User: The target is the ADP-ribose pyrophosphatase YjhB, a member of the NUDIX family. Its sequence is: MNRQDDLAAEGEPEKEFNPGIASRLPRKTTAGGALIRDEAGRILFLDPTYKPTLDIPGGMAEYDESPYDACCRELQEELGLELPVGDLLVVDWVPALGVWNDALAFVFDGGVLTPATIARLHIDPGEARGAEFLTLDQARPRLRPSLARRLTLALNALTAGHPLYADFGRQPAE

The starting design is a 69-residue minibinder: MISLKELVDMYPDAKSVKIYDVDAGRLKMYNPDEDLDIDEITKKEEDDNGIIYFEIFVNGKETILIIRR

Here is the predicted structure of the unmutated complex.
């Protein structure tokens, strides 16, 4: 069953209950990233050339693209391999900051890579200085605080076997 | 005993050379300005795309040298 079959099964699209409302509703961006580890349990980070902080592989979803599909596409673009993307670990609401609207950041299980697979990664040196597998403690001084909190929750979700929701890297009511 | 530079220089047609320091977890581009002795070459492989992988020890650390032609 593909998406087009599912869309056809939905029947006629709902009409706007107020003319033009669909174009006026606030919009959030979405992003999908992957928690990829090595056999020692260290997390894969990229070291972008254009900023001082580290990121996990991933990026923003494009028009009409799910965060899962964005994650898969960005992994291929950034790492040069078709790596399997697993279960959802975290959905994190990120408040607006500067020129950026608020966002939903999705973190998926990126699995464990062997040294042989790591050696086959292709990272564009114009975009990243390299790739590093770091424990979260090793990485923390080089991360934005919200990403460090998000990744803490992603590791907890992986152990717990179910996804977690967060507001700016913190679970609600905690 | 050969140096990392001497080994890489055997492949002057290489389009790229990468190094994975297994202990440090660091994958980066080869820096030709660093001159390190290779303690041991434990394995050499070539994949179907012609990429050559050397499993080596450098300063006692497990390293993979990746040469793309």

Where on the target does it sit?

Model: It covers a short target helix around P115 to R120, the loop that follows, and a strand containing A131 to F133, with the target's R42 alongside. The structures here are computed, as is every outcome drawn from them; nothing is measured.

User: What does Y20Q do to the starting design?

Model: Computed binding goes down sharply. Y20, on the binder's first strand, rests against target P115 and I118, and with glutamine there the binder cannot be placed reliably. A smaller, polar side chain is probably a poor cover for that nonpolar patch. The start remains the baseline.

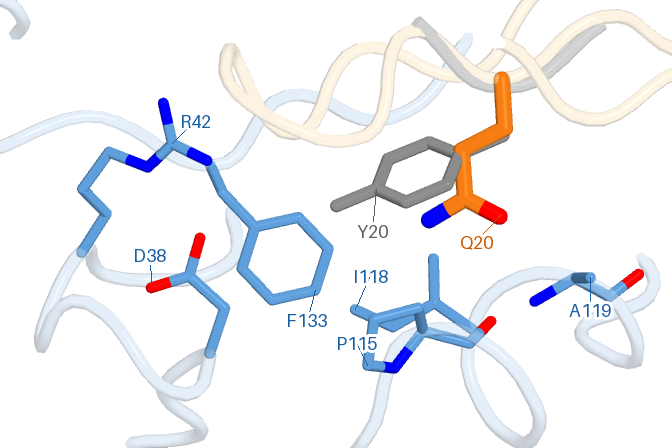
Y20Q is laid onto the earlier design's pose, with the old side chain gray, the new one orange, and target residues including P115, I118 and F133 blue. The close-ups each come from a single predicted structure, whose polar contacts are dashed; the discussion ignores those that don't recur across predictions.

User: How about G25F/Y53E?

Model: This variant comes out far behind in the prediction and is dropped. In the baseline, binder G25 on strand 2 forms a backbone hydrogen bond with target F133, while binder Y53 on strand 4 lies against target A119 and R120. The variant has no dependable placement, and this pair alone cannot show which mutation is responsible.

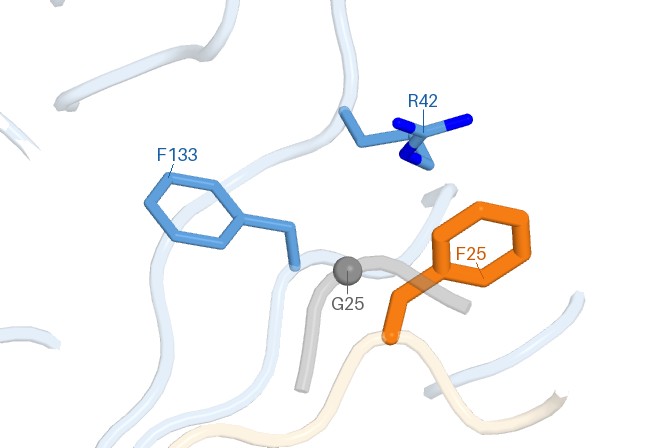
G25F is shown with target R42 and F133.

User: And V22I/Y53E?

Model: The predicted effect is positive, making this the new baseline. In a binder loop, I22 keeps valine's backbone hydrogen bond to target R42, and its longer side chain reaches target P115. E53 trades tyrosine's packing for a salt bridge with target R120, while binder Y20 and L27 gain contact with target A119. Neither mutation can take sole credit, but Y53E is tolerated here, which casts suspicion on G25F in the previous variant.

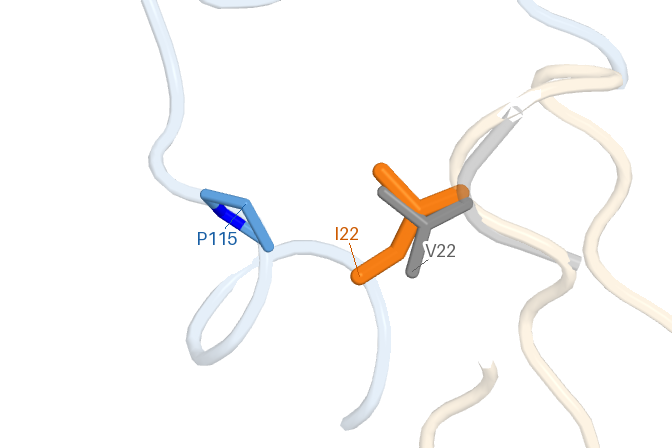
V22I appears beside target P115.

User: What happens with D23N/L27Q?

Model: Predicted affinity falls steeply, so the baseline stands. In the binder loop, N23 retains aspartate's backbone hydrogen bond to target R42. On strand 2, L27 touches target A119 and L121 and pairs its backbone with target A131, whereas Q27 instead hydrogen-bonds to the backbone of target I118, A119 and L121. Losing the nonpolar contact and strand pairing is a plausible cause, though D23N also removes a charge.

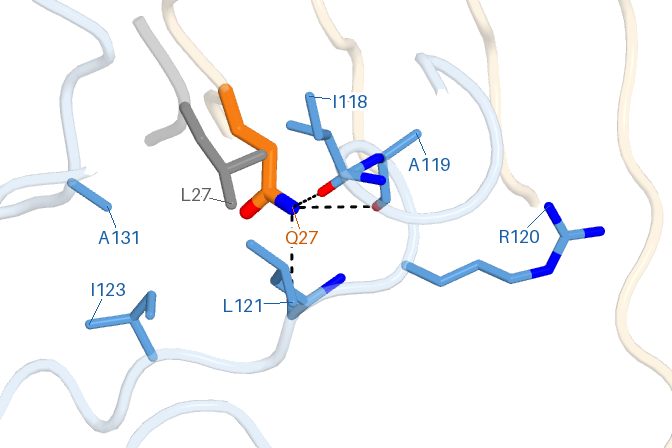
L27Q is drawn among target I118, A119, L121 and A131.

User: What does G25W give?

Model: It scores far below the baseline and is not kept. Glycine's backbone bond to target F133 gives way to a complex with no trustworthy arrangement. Glycine has no side chain, so it may permit a close approach between strands that tryptophan obstructs.

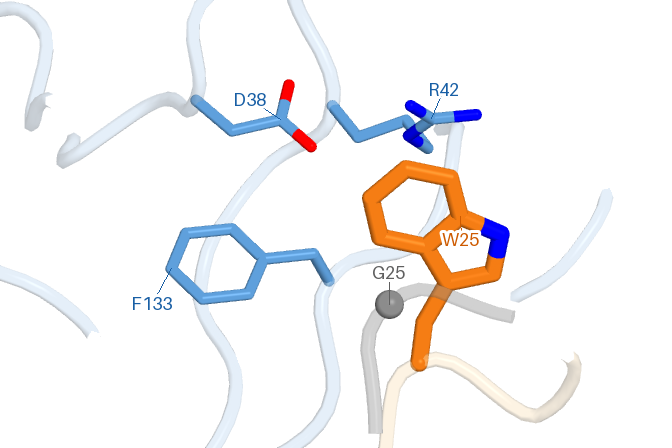
G25W is shown near target D38, R42 and F133.

User: What about E53I?

Model: Computed binding is essentially unchanged, and the baseline keeps E53. Isoleucine replaces the salt bridge to target R120 with packing against the same residue. Binder D47 picks up a salt bridge to that arginine and binder M29 meets target P125, while binder Y20 and L27 lose some contact with the target helix. These gains and losses may cancel.

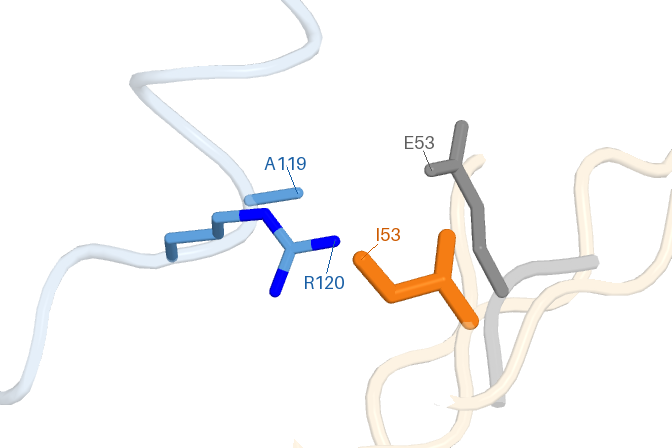
E53I appears with target A119 and R120.

User: How does E53L/E55F fare?

Model: It comes out far ahead in the prediction, and both mutations carry forward. L53 gives up the salt bridge and settles against target A119 and R120. Also on strand 4, F55 grazes target A116, where E55 had no lasting contact. Binder E45 and D47 now form salt bridges with target R120, although binder Y20 and L27 lose some packing. A less charged strand may suit the helix while other acidic residues satisfy the arginine, but the two mutations' shares are unknown.

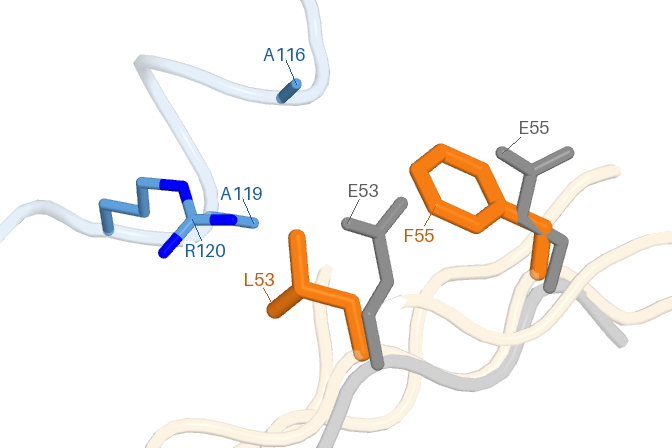
E53L/E55F is shown with target A116, A119 and R120.

User: What does G25W do on this baseline?

Model: The predicted effect is strongly negative, so G25 stays. Where glycine pairs with the backbone of target F133, tryptophan again leaves the binder without a reliable position. The changes on strand 4 evidently do not compensate.

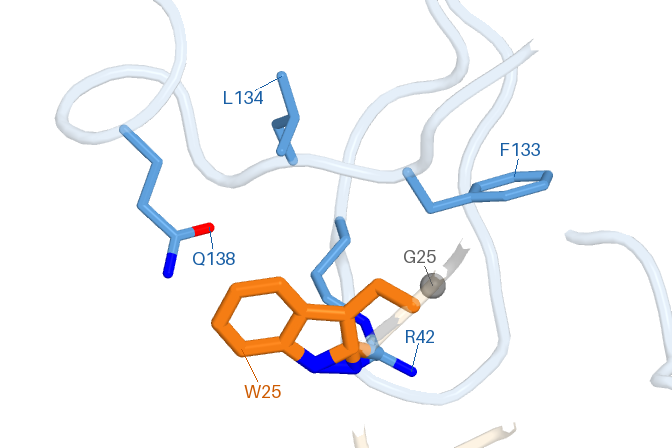
G25W is drawn with target R42, F133, L134 and Q138.

User: And A24Q/D47Y?

Model: Computed binding goes down a long way, and neither mutation is kept. Binder loop position 24 only brushes target R42 and F133, as either alanine or glutamine. On strand 3, Y47 leans on target R120 in place of aspartate's salt bridge, and the bridge from binder E45 disappears too. Lost charge pairing is a likely contributor, though A24Q cannot be cleared.

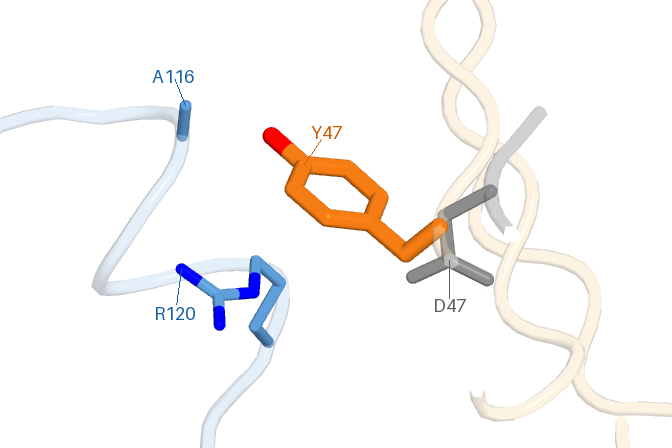
D47Y appears beside target A116 and R120.

User: What is the effect of I66T?

Model: Predicted affinity rises, and T66 joins the baseline. On binder strand 5, isoleucine makes nonpolar contact with target A119, whereas threonine hydrogen-bonds to that residue's backbone. Its hydroxyl may satisfy an exposed carbonyl near the end of the helix. Binder K18 also gains a hydrogen bond to target H122 and binder L27 regains target L121, while binder L53 loses target A119.

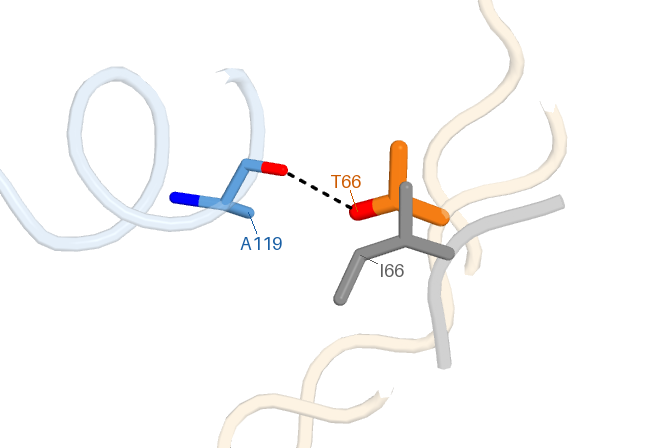
I66T is shown with target A119.

User: How does G25S compare?

Model: It scores far below the baseline and is set aside. Serine keeps glycine's backbone bond to target F133, adds hydrogen bonds to target D38 and R42, and presses against R42 and F133. Meanwhile, binder Y20 loses contact with target F133, and binder K18 switches from target H122 to the L121 backbone. The contacts do not readily explain so large a drop; even a small side chain may crowd this spot.

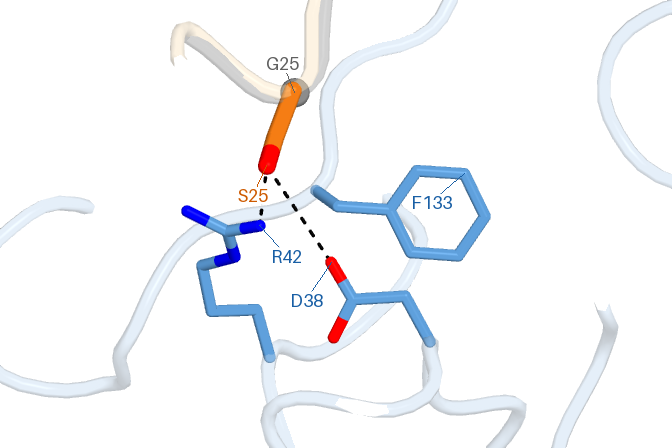
G25S is drawn among target D38, R42 and F133.

User: What about K18L/F55R?

Model: The pair comes out behind in the prediction, leaving the baseline as it is. On strand 1, L18 cannot make lysine's hydrogen bond to target H122 and only skims target A119 and L121. R55, like the phenylalanine, hardly meets the target helix. Binder L27 gains packing with target A131, but binder Y20, I22 and E45 lose their respective contacts with target F133, P115 and R120. Either mutation could be responsible.

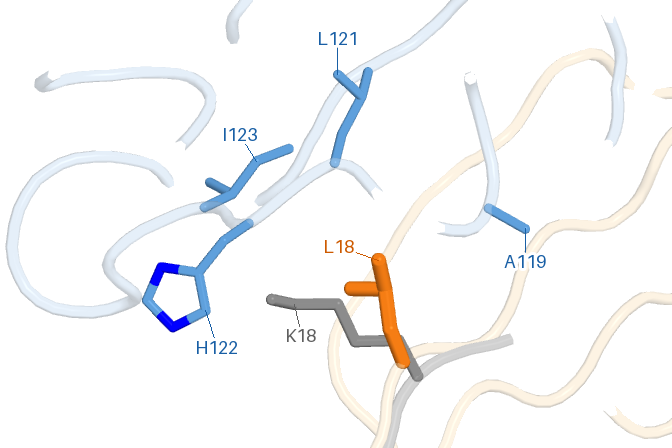
K18L appears with target A119, L121 and H122.

User: And K18E/I51V?

Model: The predicted effect is neutral, so neither is adopted. E18 hydrogen-bonds to target H122 as lysine does, and V51 on strand 4 stays at the fringe of target R120, like isoleucine. Binder Y20 loses contact with target F133. Unless the mutations offset each other, position 18 seems not to need a positive charge.

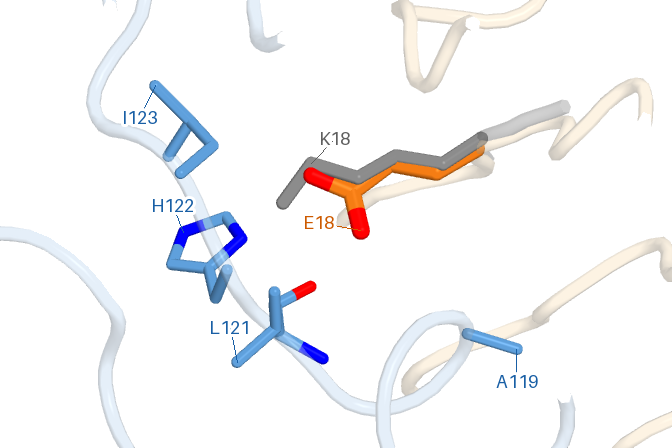
K18E is shown near target L121, H122 and I123.

User: What does K18S do?

Model: Computed binding goes up, and this variant becomes the baseline. Serine gives up the hydrogen bond to target H122 and makes only glancing contact with target A119. Elsewhere, binder M29 meets target P125, and binder E45 loses its salt bridge to target R120. Serine's own contacts do not explain the gain, though a short side chain may let its neighbours settle against the target loop.

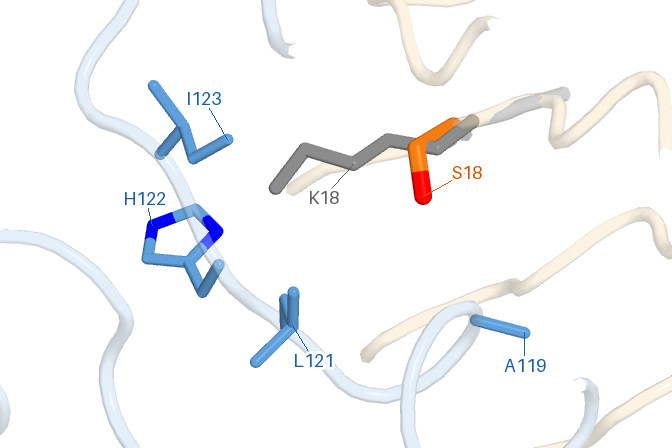
K18S is drawn beside target A119, L121 and H122.

User: With S18 in place, how does G25W fare?

Model: Predicted affinity falls heavily, and glycine is retained. This time tryptophan is modelled against target R42 and F133, with the backbone bond to F133 intact. However, binder I22 and D23 both lose their backbone hydrogen bonds to target R42, suggesting that the ring fits only by disturbing the loop's hold on that arginine.

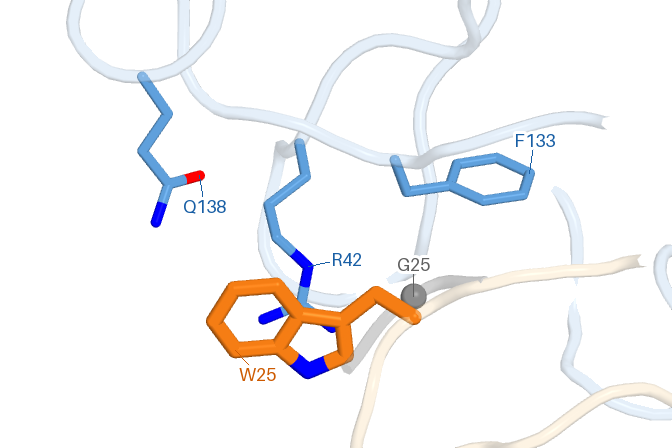
G25W appears with target R42, F133 and Q138.

User: What happens with L27R/D47S?

Model: This variant scores below the baseline and is not carried forward. R27 keeps the backbone pairing with target A131 but loses leucine's packing there. It lies along target I118 and L121, hydrogen-bonding to their backbones and that of A119. S47 loses the salt bridge to target R120, although binder E45 forms one, and binder M29 leaves target P125. Placing a charge in nonpolar surroundings may be costly, but D47S could matter too.

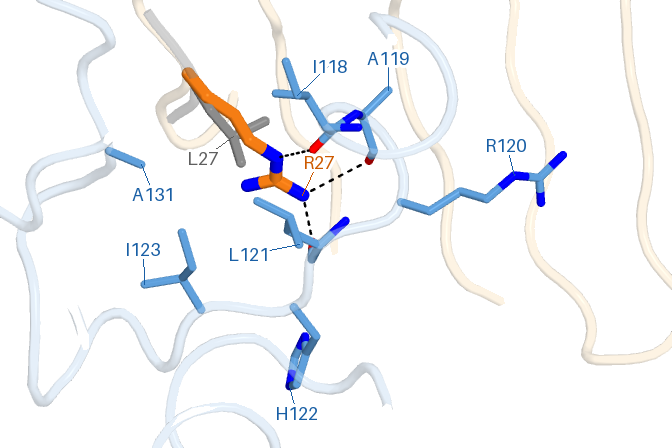
L27R is shown among target I118, A119, L121 and A131.

User: And L27F/I64V?

Model: The predicted effect is negative, so the baseline holds. F27 keeps leucine's contacts and also reaches target A119 and I123. On strand 5, the shorter V64 still touches target A119 but loses P115. Binder R68 gains contact with target R120, while binder M29 loses target P125. The ring may be too bulky or the valine too short; the pair cannot distinguish these.

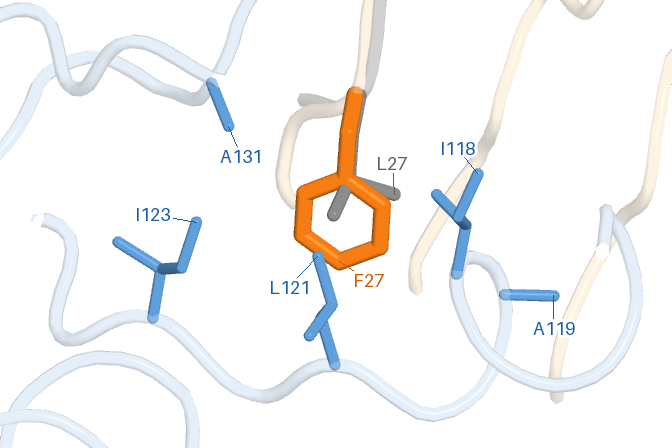
L27F is drawn with target A119, L121, I123 and A131.

User: Which design is best overall?

Model: It is the one carrying K18S/V22I/Y53L/E55F/I66T, which comes out far ahead of the start in the prediction and has a confidently modelled interface. Its sequence is: MISLKELVDMYPDAKSVSIYDIDAGRLKMYNPDEDLDIDEITKKEEDDNGIILFFIFVNGKETILTIRR

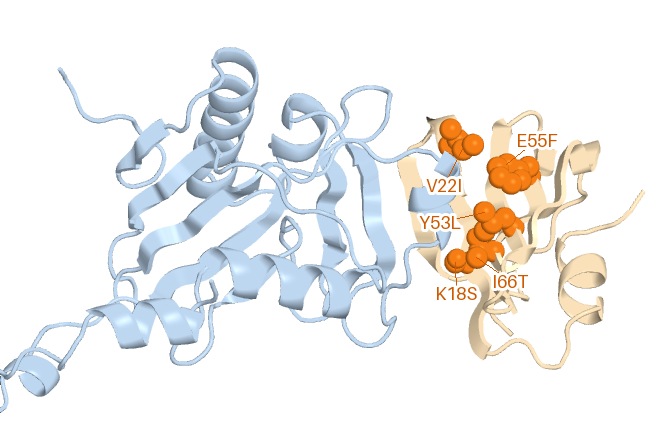
The whole final complex is shown with the target pale blue, the binder pale orange, and side chains that differ from the start as orange spheres.

User: So what does this target want from a binder?

Model: The predictions favor backbone pairing of binder G25 and L27 with target F133 and A131, and backbone hydrogen bonds from binder positions 22 and 23 to target R42. They favor largely nonpolar side chains over the target helix, supplied by Y20, I22, L53 and I64 with F55 at the edge, while binder L27 and M29 cover target L121 and P125.

Polar groups suit particular spots. Binder D47 offers an acid to target R120, binder T66 and R68 hydrogen-bond to the target backbone from A119 to L121, and a small serine does best among the residues tried at binder position 18.

The clearest things to avoid are replacing binder G25, even with serine, and exchanging Y20 for glutamine. With less certainty, since those mutations come in pairs, the predictions also disfavor polar or bulkier replacements for binder L27 and removal of the acid at position 47.